# Reshaping a nanobody against an NrdH-like glutaredoxin

The starting design is a 124-residue nanobody that sits against its target, an NrdH-like glutaredoxin, mainly through its CDR3 loop.

Target: MLYEPLMTVYTKPADAVPVCQQCNATKRKLDQLQKDGKLAMYVSIDVTDPANAHVLEMLEARGVRQTPYVIVTQEKGGEGTTELDAWGGYIPDKLVEWAR

Starting design: QVQLVESGGGSVQAGGSLRLSCAASGSISSNNILAWFRQAPGKGREGVAVIYNGQSYADAVKGRFTISQDNAKNTLYLQMNSLKPEDTAMYYCAALRDFYYFLQTNKGGPGDYWGQGTQVTVSS

Co-folded model of the target and the binder:
């Protein structure tokens, strides 16, 4: 019994300085996929929010050095969570692949 | 500090319906993901439904369960239809900042909240 795959996007806000153009492109593509009925949900985490300092520590320990960073997971019905994919930057083909 | 309190659990025959409620004692940040989890005896805790900028469901409940929220009342709901004996579990609501972080570490962070649970029992 498994969830649909869930995309979690680690990102900077639209008003970040300097602008994170790939963050903005990724969010825009995901929003369009939702509008088109191709994607039920995605999670967006602002890495600049001080309340997310523990998340940033996890990402740094993983060796993540860029935004946006996307992790795709699937929960395995009480047996934990499987990571299915992960990437940095704006990769629209991967967004389309996992939106199904 | 926010407290989450579940209600609406109980016993029901297979095919029946229940509506779970999760009341928050104060405002929860719009940055929190709202979710229902369940745990049957002798099994691990599993995700049931999530609401954030959309909804997502476990395959086992898709089409039968609906997650919703009423921000004015600080309340999260789970409408459970066509209940099966396999749905028997303790149901927990949660408000989580990062769903992946929780699933990866089995730990909460600042601003994460959990309820104590409400029992749902479905008999044949």
């Amino acid at each position: 019994m498994l969830y649909e795959p869930l995309m979690t996007v680690y990102t900077k806000p639209a008003d970040a300085v300097p602008v994170c153009q790939q963050c903005n492109a990724t969010k825009r593509k995901l929003d369009q996929l939702q509008k088109d009925g191709k994607l039920a949900m995605y999670v967006s985490i602002d890495v600049t929010d001080p309340a997310n300092a523990h998340v940033l520590e996890m990402l740094e320990a993983r060796g993540v050095r860029q935004t946006p960073y996307v992790i795709v997971t699937q929960e395995k019905g009480g047996e934990g969570t499987t990571e299915l994919d992960a990437w940095g930057g704006y990769i629209p083909d991967k967004l389309v692949e996992w939106a199904r | 500090q926010v407290q989450l309190v579940e209600s609406g659990g109980g016993s029901v025959q297979a095919g029946g319906s229940l509506r779970l409620s999760c009341a928050a004692s104060g405002s929860i940040s719009s940055n929190n993901i709202l979710a229902w989890f369940r745990q049957a005896p002798g099994k691990g805790r599993e995700g049931v439904a999530v609401i954030y900028n959309g909804q997502s469901y476990a395959d086992a409940v898709k089409g039968r369960f609906t997650i919703s929220q009423d921000n004015a009342k600080n309340t999260l709901y789970l409408q459970m239809n066509s209940l099966k004996p396999e749905d028997t579990a303790m149901y927990y609501c949660a408000a989580l900042r990062d769903f992946y972080y929780f699933l990866q570490t089995n730990k909460g962070g600042p601003g994460d909240y959990w309820g104590q649970g409400t029992q749902v029992t479905v008999s044949s």

Numbering runs sequentially along each chain, without an antibody scheme. The binder's Asp98, Phe99, Tyr100 and Tyr101 cover a largely hydrophobic surface of target strands and a helix, while CDR1 and CDR2 reach target Val43 and Tyr3. All structures and binding effects here, however plausible, are computed rather than measured.

Each design alters the parent sequence, meaning the best binder so far.

## 1. Positions 56 and 100

Binder Ser56 grazes target Tyr3 and Glu4, while Tyr100 lies against target Met58, Ile71 and Thr73 and hydrogen-bonds to Arg62. How does arginine in place of Ser56, with glycine in place of Tyr100, look for binding?

Result: Poor; predicted binding deteriorates sharply, and no reliable pose emerges. Losing the ring probably empties a hydrophobic patch, though the arginine may share the blame.

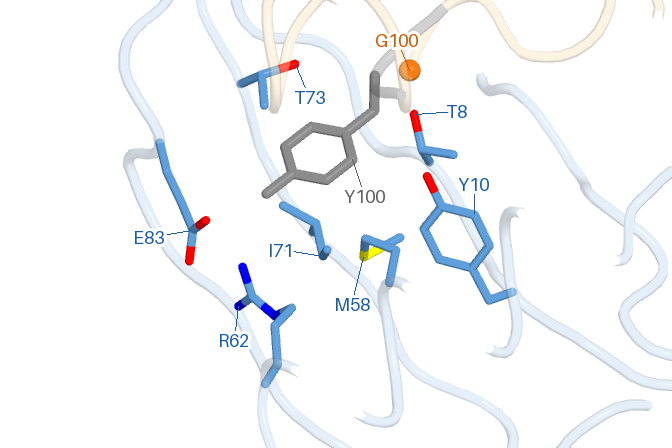
Glycine in place of Tyr100, with the old side chain gray, the new residue orange and target residues, including Met58, Arg62 and Ile71, blue. Dashes in these pictures mark polar contacts in a single prediction; the description keeps to bonds found in a majority of the models.

## 2. Position 53

Binder Asn53 only brushes target Met41. How does binding shift, if at all, with leucine in its place?

Result: It shifts far downward in the prediction, leaving the binder's placement uncertain. So faint an original contact does not explain the loss.

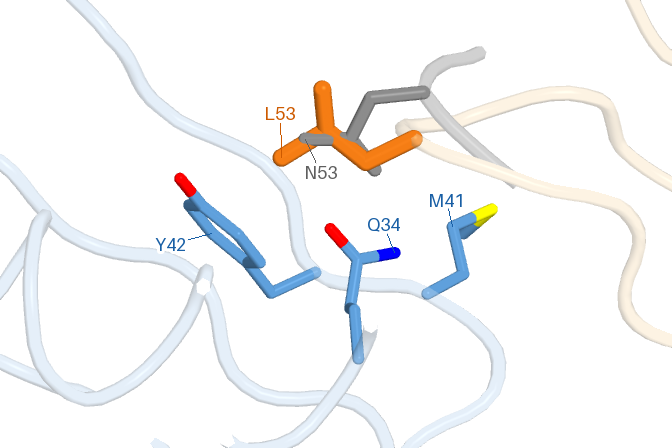
Leucine in place of Asn53, overlaid on the parent's pose near target Gln34, Met41 and Tyr42.

## 3. Position 103

Binder Leu103 rests on target Thr81. How does histidine in its place fare against the parent sequence?

Result: It is predicted to fare much worse, with no dependable pose. A rigid, polar ring may fit here less well than an aliphatic chain.

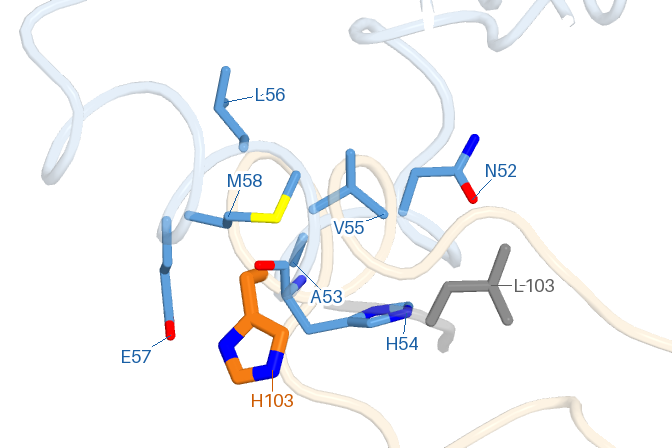
Histidine in place of Leu103, overlaid on the parent's pose with target His54, Val55 and Met58.

## 4. Positions 55 and 101

Binder Gln55 has no steady partner, whereas Tyr101 leans on target His54, Val55 and Met58. Does arginine in place of Gln55, with glycine in place of Tyr101, make a stronger binder?

Result: No, a far weaker one is predicted, and its position is unresolved. Uncovering the target helix is a likely cause, but neither replacement is tested alone.

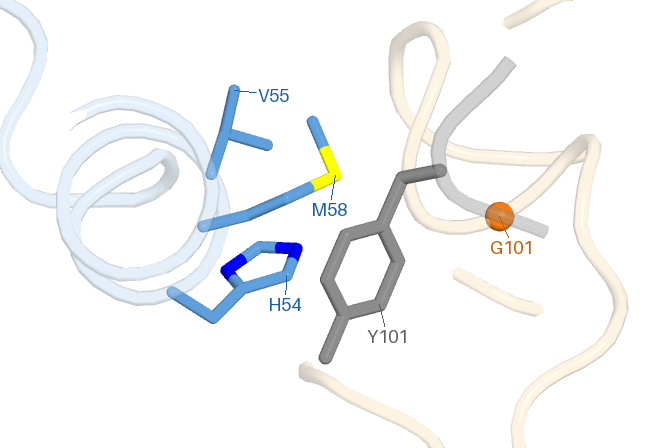
Glycine in place of Tyr101, overlaid on the parent's pose beside target His54, Val55 and Met58.

## 5. Position 57

Tyr57, in the binder's CDR2, skims target Tyr3. If leucine in its place were the only difference, would binding remain the same?

Result: No, predicted binding increases, and Leu57 joins the parent sequence. It nestles against target Met1, Leu6 and Met41, a hydrophobic cluster that may suit a smaller, nonpolar side chain. The pose also shifts: binder Glu46 meets target Gly78 and hydrogen-bonds to its backbone, and binder Tyr52 reaches target Met41.

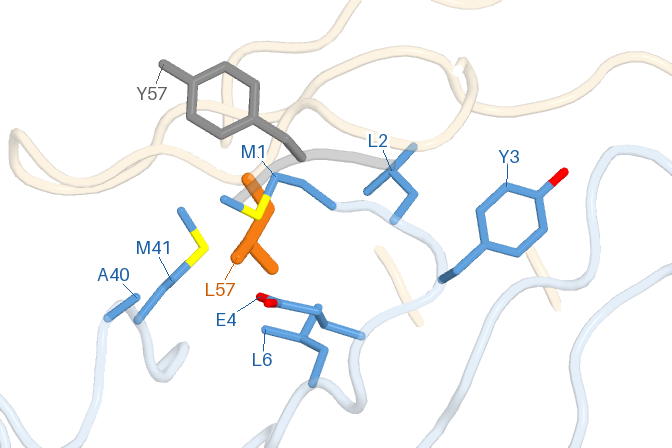
Leucine in place of Tyr57, with target Met1, Tyr3, Leu6 and Met41.

## 6. Position 110

Pro110, in the binder's CDR3, sits against target His54. Does glutamate in its place reduce binding?

Result: Yes, computed binding falls steeply, without a trustworthy pose. Proline may both brace the loop and offer the histidine a compact surface, which flexible, charged glutamate would do poorly.

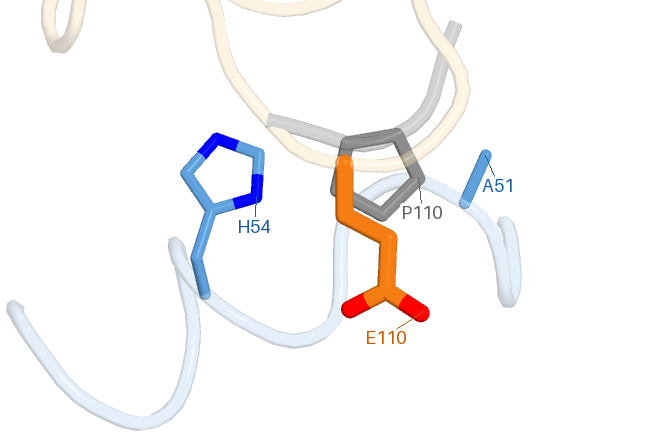
Glutamate in place of Pro110, with target Ala51 and His54.

## 7. Positions 99 and 100

Binder Phe99 touches target Leu6. Binder Tyr100 contacts target Met58, Ile71 and Thr73, and now hydrogen-bonds to Glu83 as well as Arg62. How does tyrosine in place of Phe99, with phenylalanine in place of Tyr100, look?

Result: Promising: predicted binding improves, and both replacements are kept. Tyr99 retains target Leu6 and adds a hydrogen bond to Glu75. Phe100 gives up the hydrogen bonds but preserves the packing and also touches target Thr8, suggesting that the ring matters more than the hydroxyl here. Neither replacement can be credited separately.

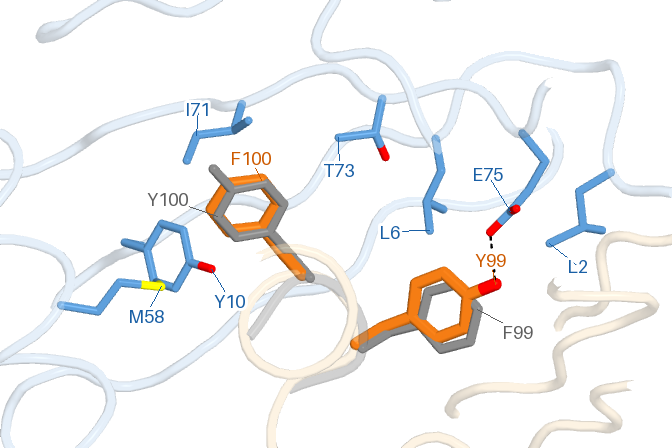
Tyrosine in place of Phe99 and phenylalanine in place of Tyr100, with target Leu6, Met58, Ile71 and Glu75.

## 8. Position 57

Binder Leu57 now lies against target Glu4 and Met41. Which way, if any, does binding shift with phenylalanine in its place?

Result: Modelled binding shifts strongly downward. The ring contacts target Ala40 and Met41 but leaves Glu4. Since tyrosine also trails leucine, this site seems to accommodate aromatic bulk poorly.

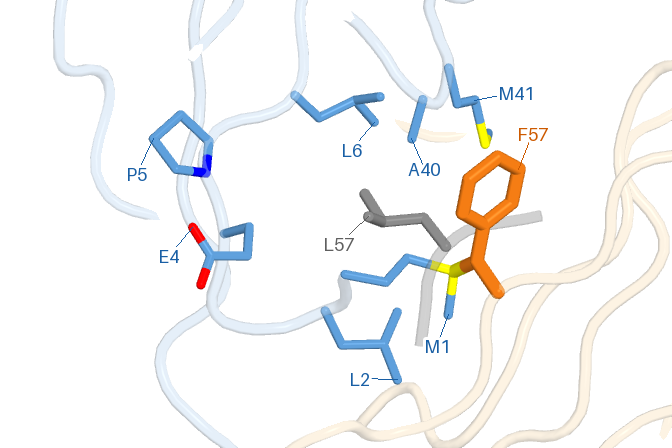
Phenylalanine in place of Leu57, with target Glu4, Ala40 and Met41.

## 9. Positions 97 and 103

In CDR3, Arg97 forms a salt bridge with target Asp49 and a hydrogen bond to Asn52, while binder Leu103 touches target Thr81. How does the design with tyrosine in place of each fare?

Result: It fares far worse in the prediction, with no clear binding arrangement. Neutral tyrosine cannot keep the salt bridge, but a ring at 103 may also hurt, as histidine suggests.

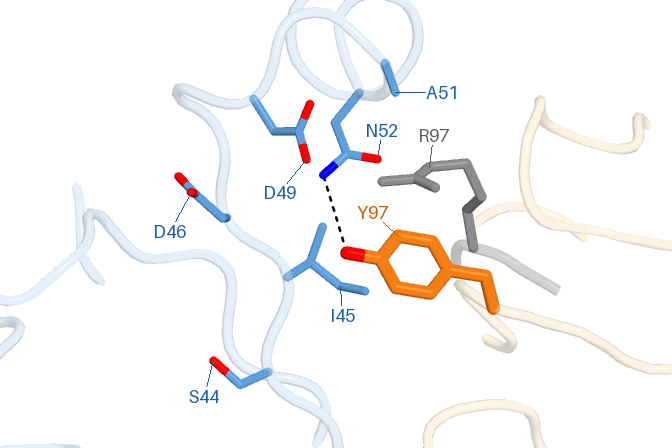
Tyrosine in place of Arg97, with target Asp49 and Asn52.

## 10. Positions 33 and 57

Ile33, in CDR1, meets target Val43, and binder Leu57 meets target Glu4 and Met41. Is the binder stronger with glycine in place of Ile33 and isoleucine in place of Leu57?

Result: No, it is expected to be much weaker, and cannot be placed with confidence. Glycine removes a hydrophobic side chain and isoleucine branches closer to the backbone; either could spoil the fit.

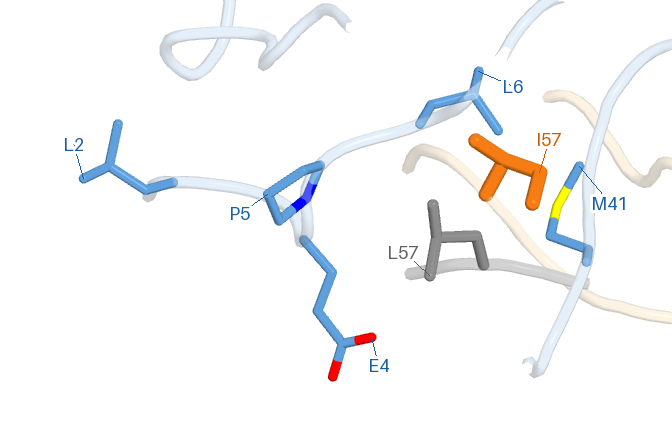
Isoleucine in place of Leu57, with target Glu4, Leu6 and Met41.

## 11. Position 103

Binder Leu103 still rests on target Thr81. With lysine in its place as the only difference, would binding stay the same?

Result: No, computed binding increases, and Lys103 is carried forward. It keeps the contact with target Thr81 and adds a salt bridge to Glu75. Its flexible hydrocarbon stem probably stands in for leucine while delivering a positive charge to the acid.

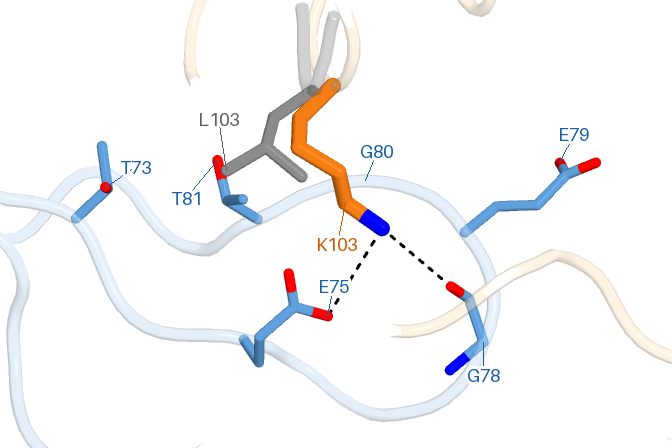
Lysine in place of Leu103, with target Glu75 and Thr81.

## 12. Position 33

Binder Ile33 presses against target Val43. Does methionine in its place reduce binding?

Result: Yes, predicted binding drops greatly. Met33 still touches target Val43, but the pose moves. Binder Ala58 and Arg97 settle against target Glu75 and Asn52 respectively, and the backbone of binder Asp59 hydrogen-bonds to target Tyr3. Meanwhile, framework Glu46 and Gly47 lose their hold on target Gly78 and Glu75. Isoleucine's compact shape may help maintain the more favorable orientation.

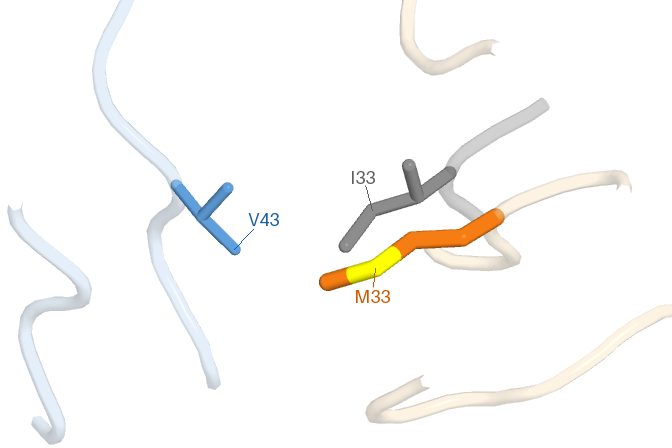
Methionine in place of Ile33, with target Val43.

## 13. Position 101

Binder Tyr101 covers target His54, Val55 and Met58. How does arginine in its place look for binding?

Result: Poor; modelled binding deteriorates severely, with no settled pose. This stretch of helix appears to prefer a broad ring to a charged chain, consistent with the earlier design carrying glycine here.

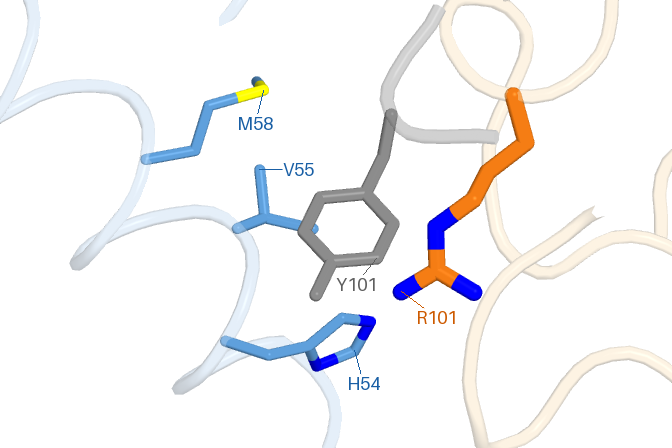
Arginine in place of Tyr101, overlaid on the parent's pose beside target His54, Val55 and Met58.

## 14. Position 59

Asp59, in CDR2, lightly touches target Met1. How does binding shift, if at all, with glutamate in its place?

Result: It is predicted to shift far downward. The binder repositions, and Glu59 finds no lasting partner. The contacts leave so large a loss unexplained.

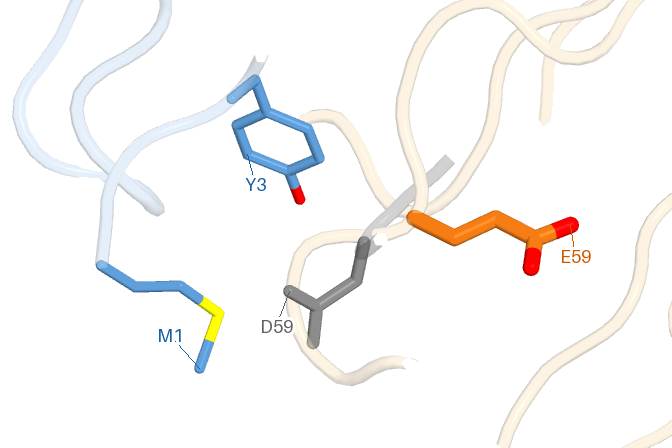
Glutamate in place of Asp59, with target Met1 and Tyr3.

## 15. Position 106

Asn106, in CDR3, makes glancing contact with target Glu79. How does lysine in its place compare with the parent sequence?

Result: Its computed binding is much worse. Despite the nearby acid, Lys106 forms no steady contact. The pose changes and binder Gln104 leaves target Met58, which may account for part of the decline.

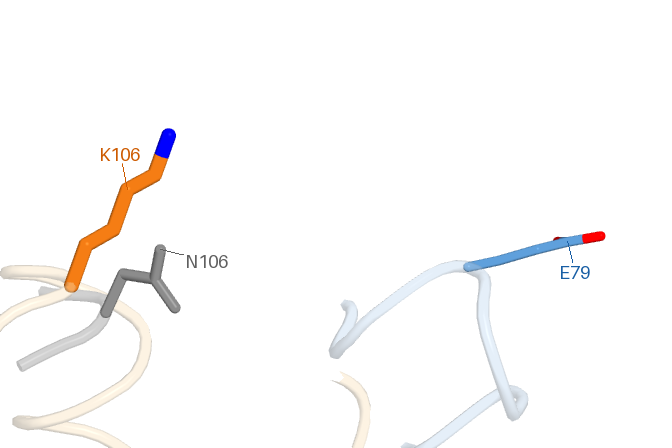
Lysine in place of Asn106, with target Glu79.

## 16. Position 99

Binder Tyr99 lies on target Leu6 and hydrogen-bonds to Glu75. Does serine in its place give a stronger binder?

Result: No, the prediction is for a far weaker one, with no convincing pose. Serine keeps a hydroxyl but is probably too short to reach the acid or cover the leucine.

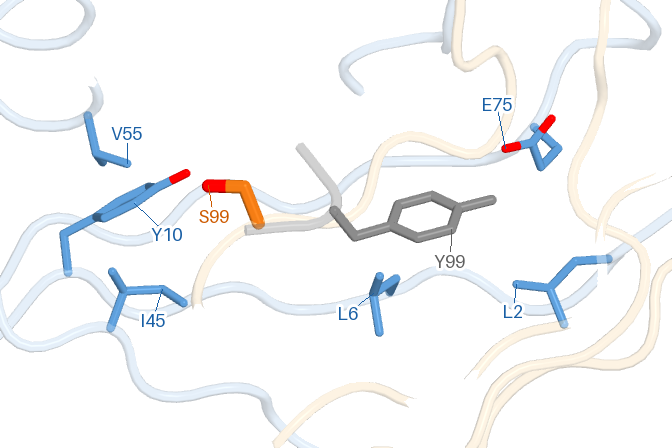
Serine in place of Tyr99, overlaid on the parent's pose near target Leu6, Tyr10 and Glu75.

## What does this target want from a binder?

The best overall is design 11, combining Leu57, Tyr99, Phe100 and Lys103. It is predicted to bind far better than the starting design, with a confidently modelled interface.

Final design: QVQLVESGGGSVQAGGSLRLSCAASGSISSNNILAWFRQAPGKGREGVAVIYNGQSLADAVKGRFTISQDNAKNTLYLQMNSLKPEDTAMYYCAALRDYFYFKQTNKGGPGDYWGQGTQVTVSS

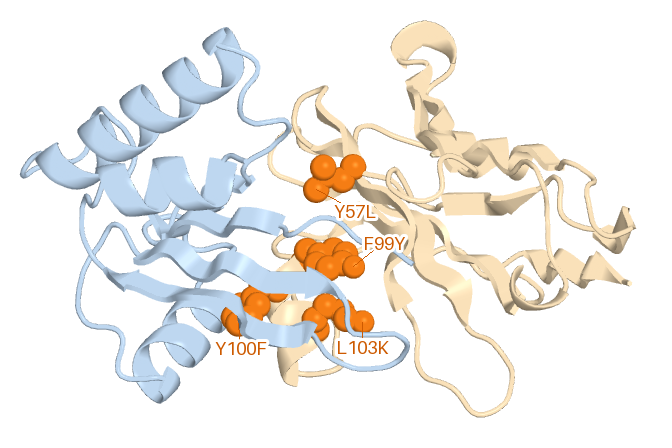
The final complex, with the target pale blue, the binder pale orange and side chains that differ from the start as orange spheres.

The predictions favor an aromatic core in CDR3: Tyr99 on target Leu6, Phe100 on target Met58, Ile71 and Thr73, and Tyr101 along the target helix, where binder Pro110 also rests. Around that core, they favor positive side chains that reach an acid, with Arg97 at target Asp49 and Lys103 at target Glu75. Elsewhere they prefer medium-sized aliphatic residues, with Ile33 at target Val43 and Leu57 at target Met41. Binder Glu46, Gly47, Tyr52 and Asp98 add hydrogen bonds, although no replacement tests them.

The predictions argue against stripping rings from the core, adding rings at binder positions 57 or 103, or lengthening residue 33. They also caution against treating light contacts as free to change, since the replacements at binder Asn53, Asp59 and Asn106 each carry a large predicted cost.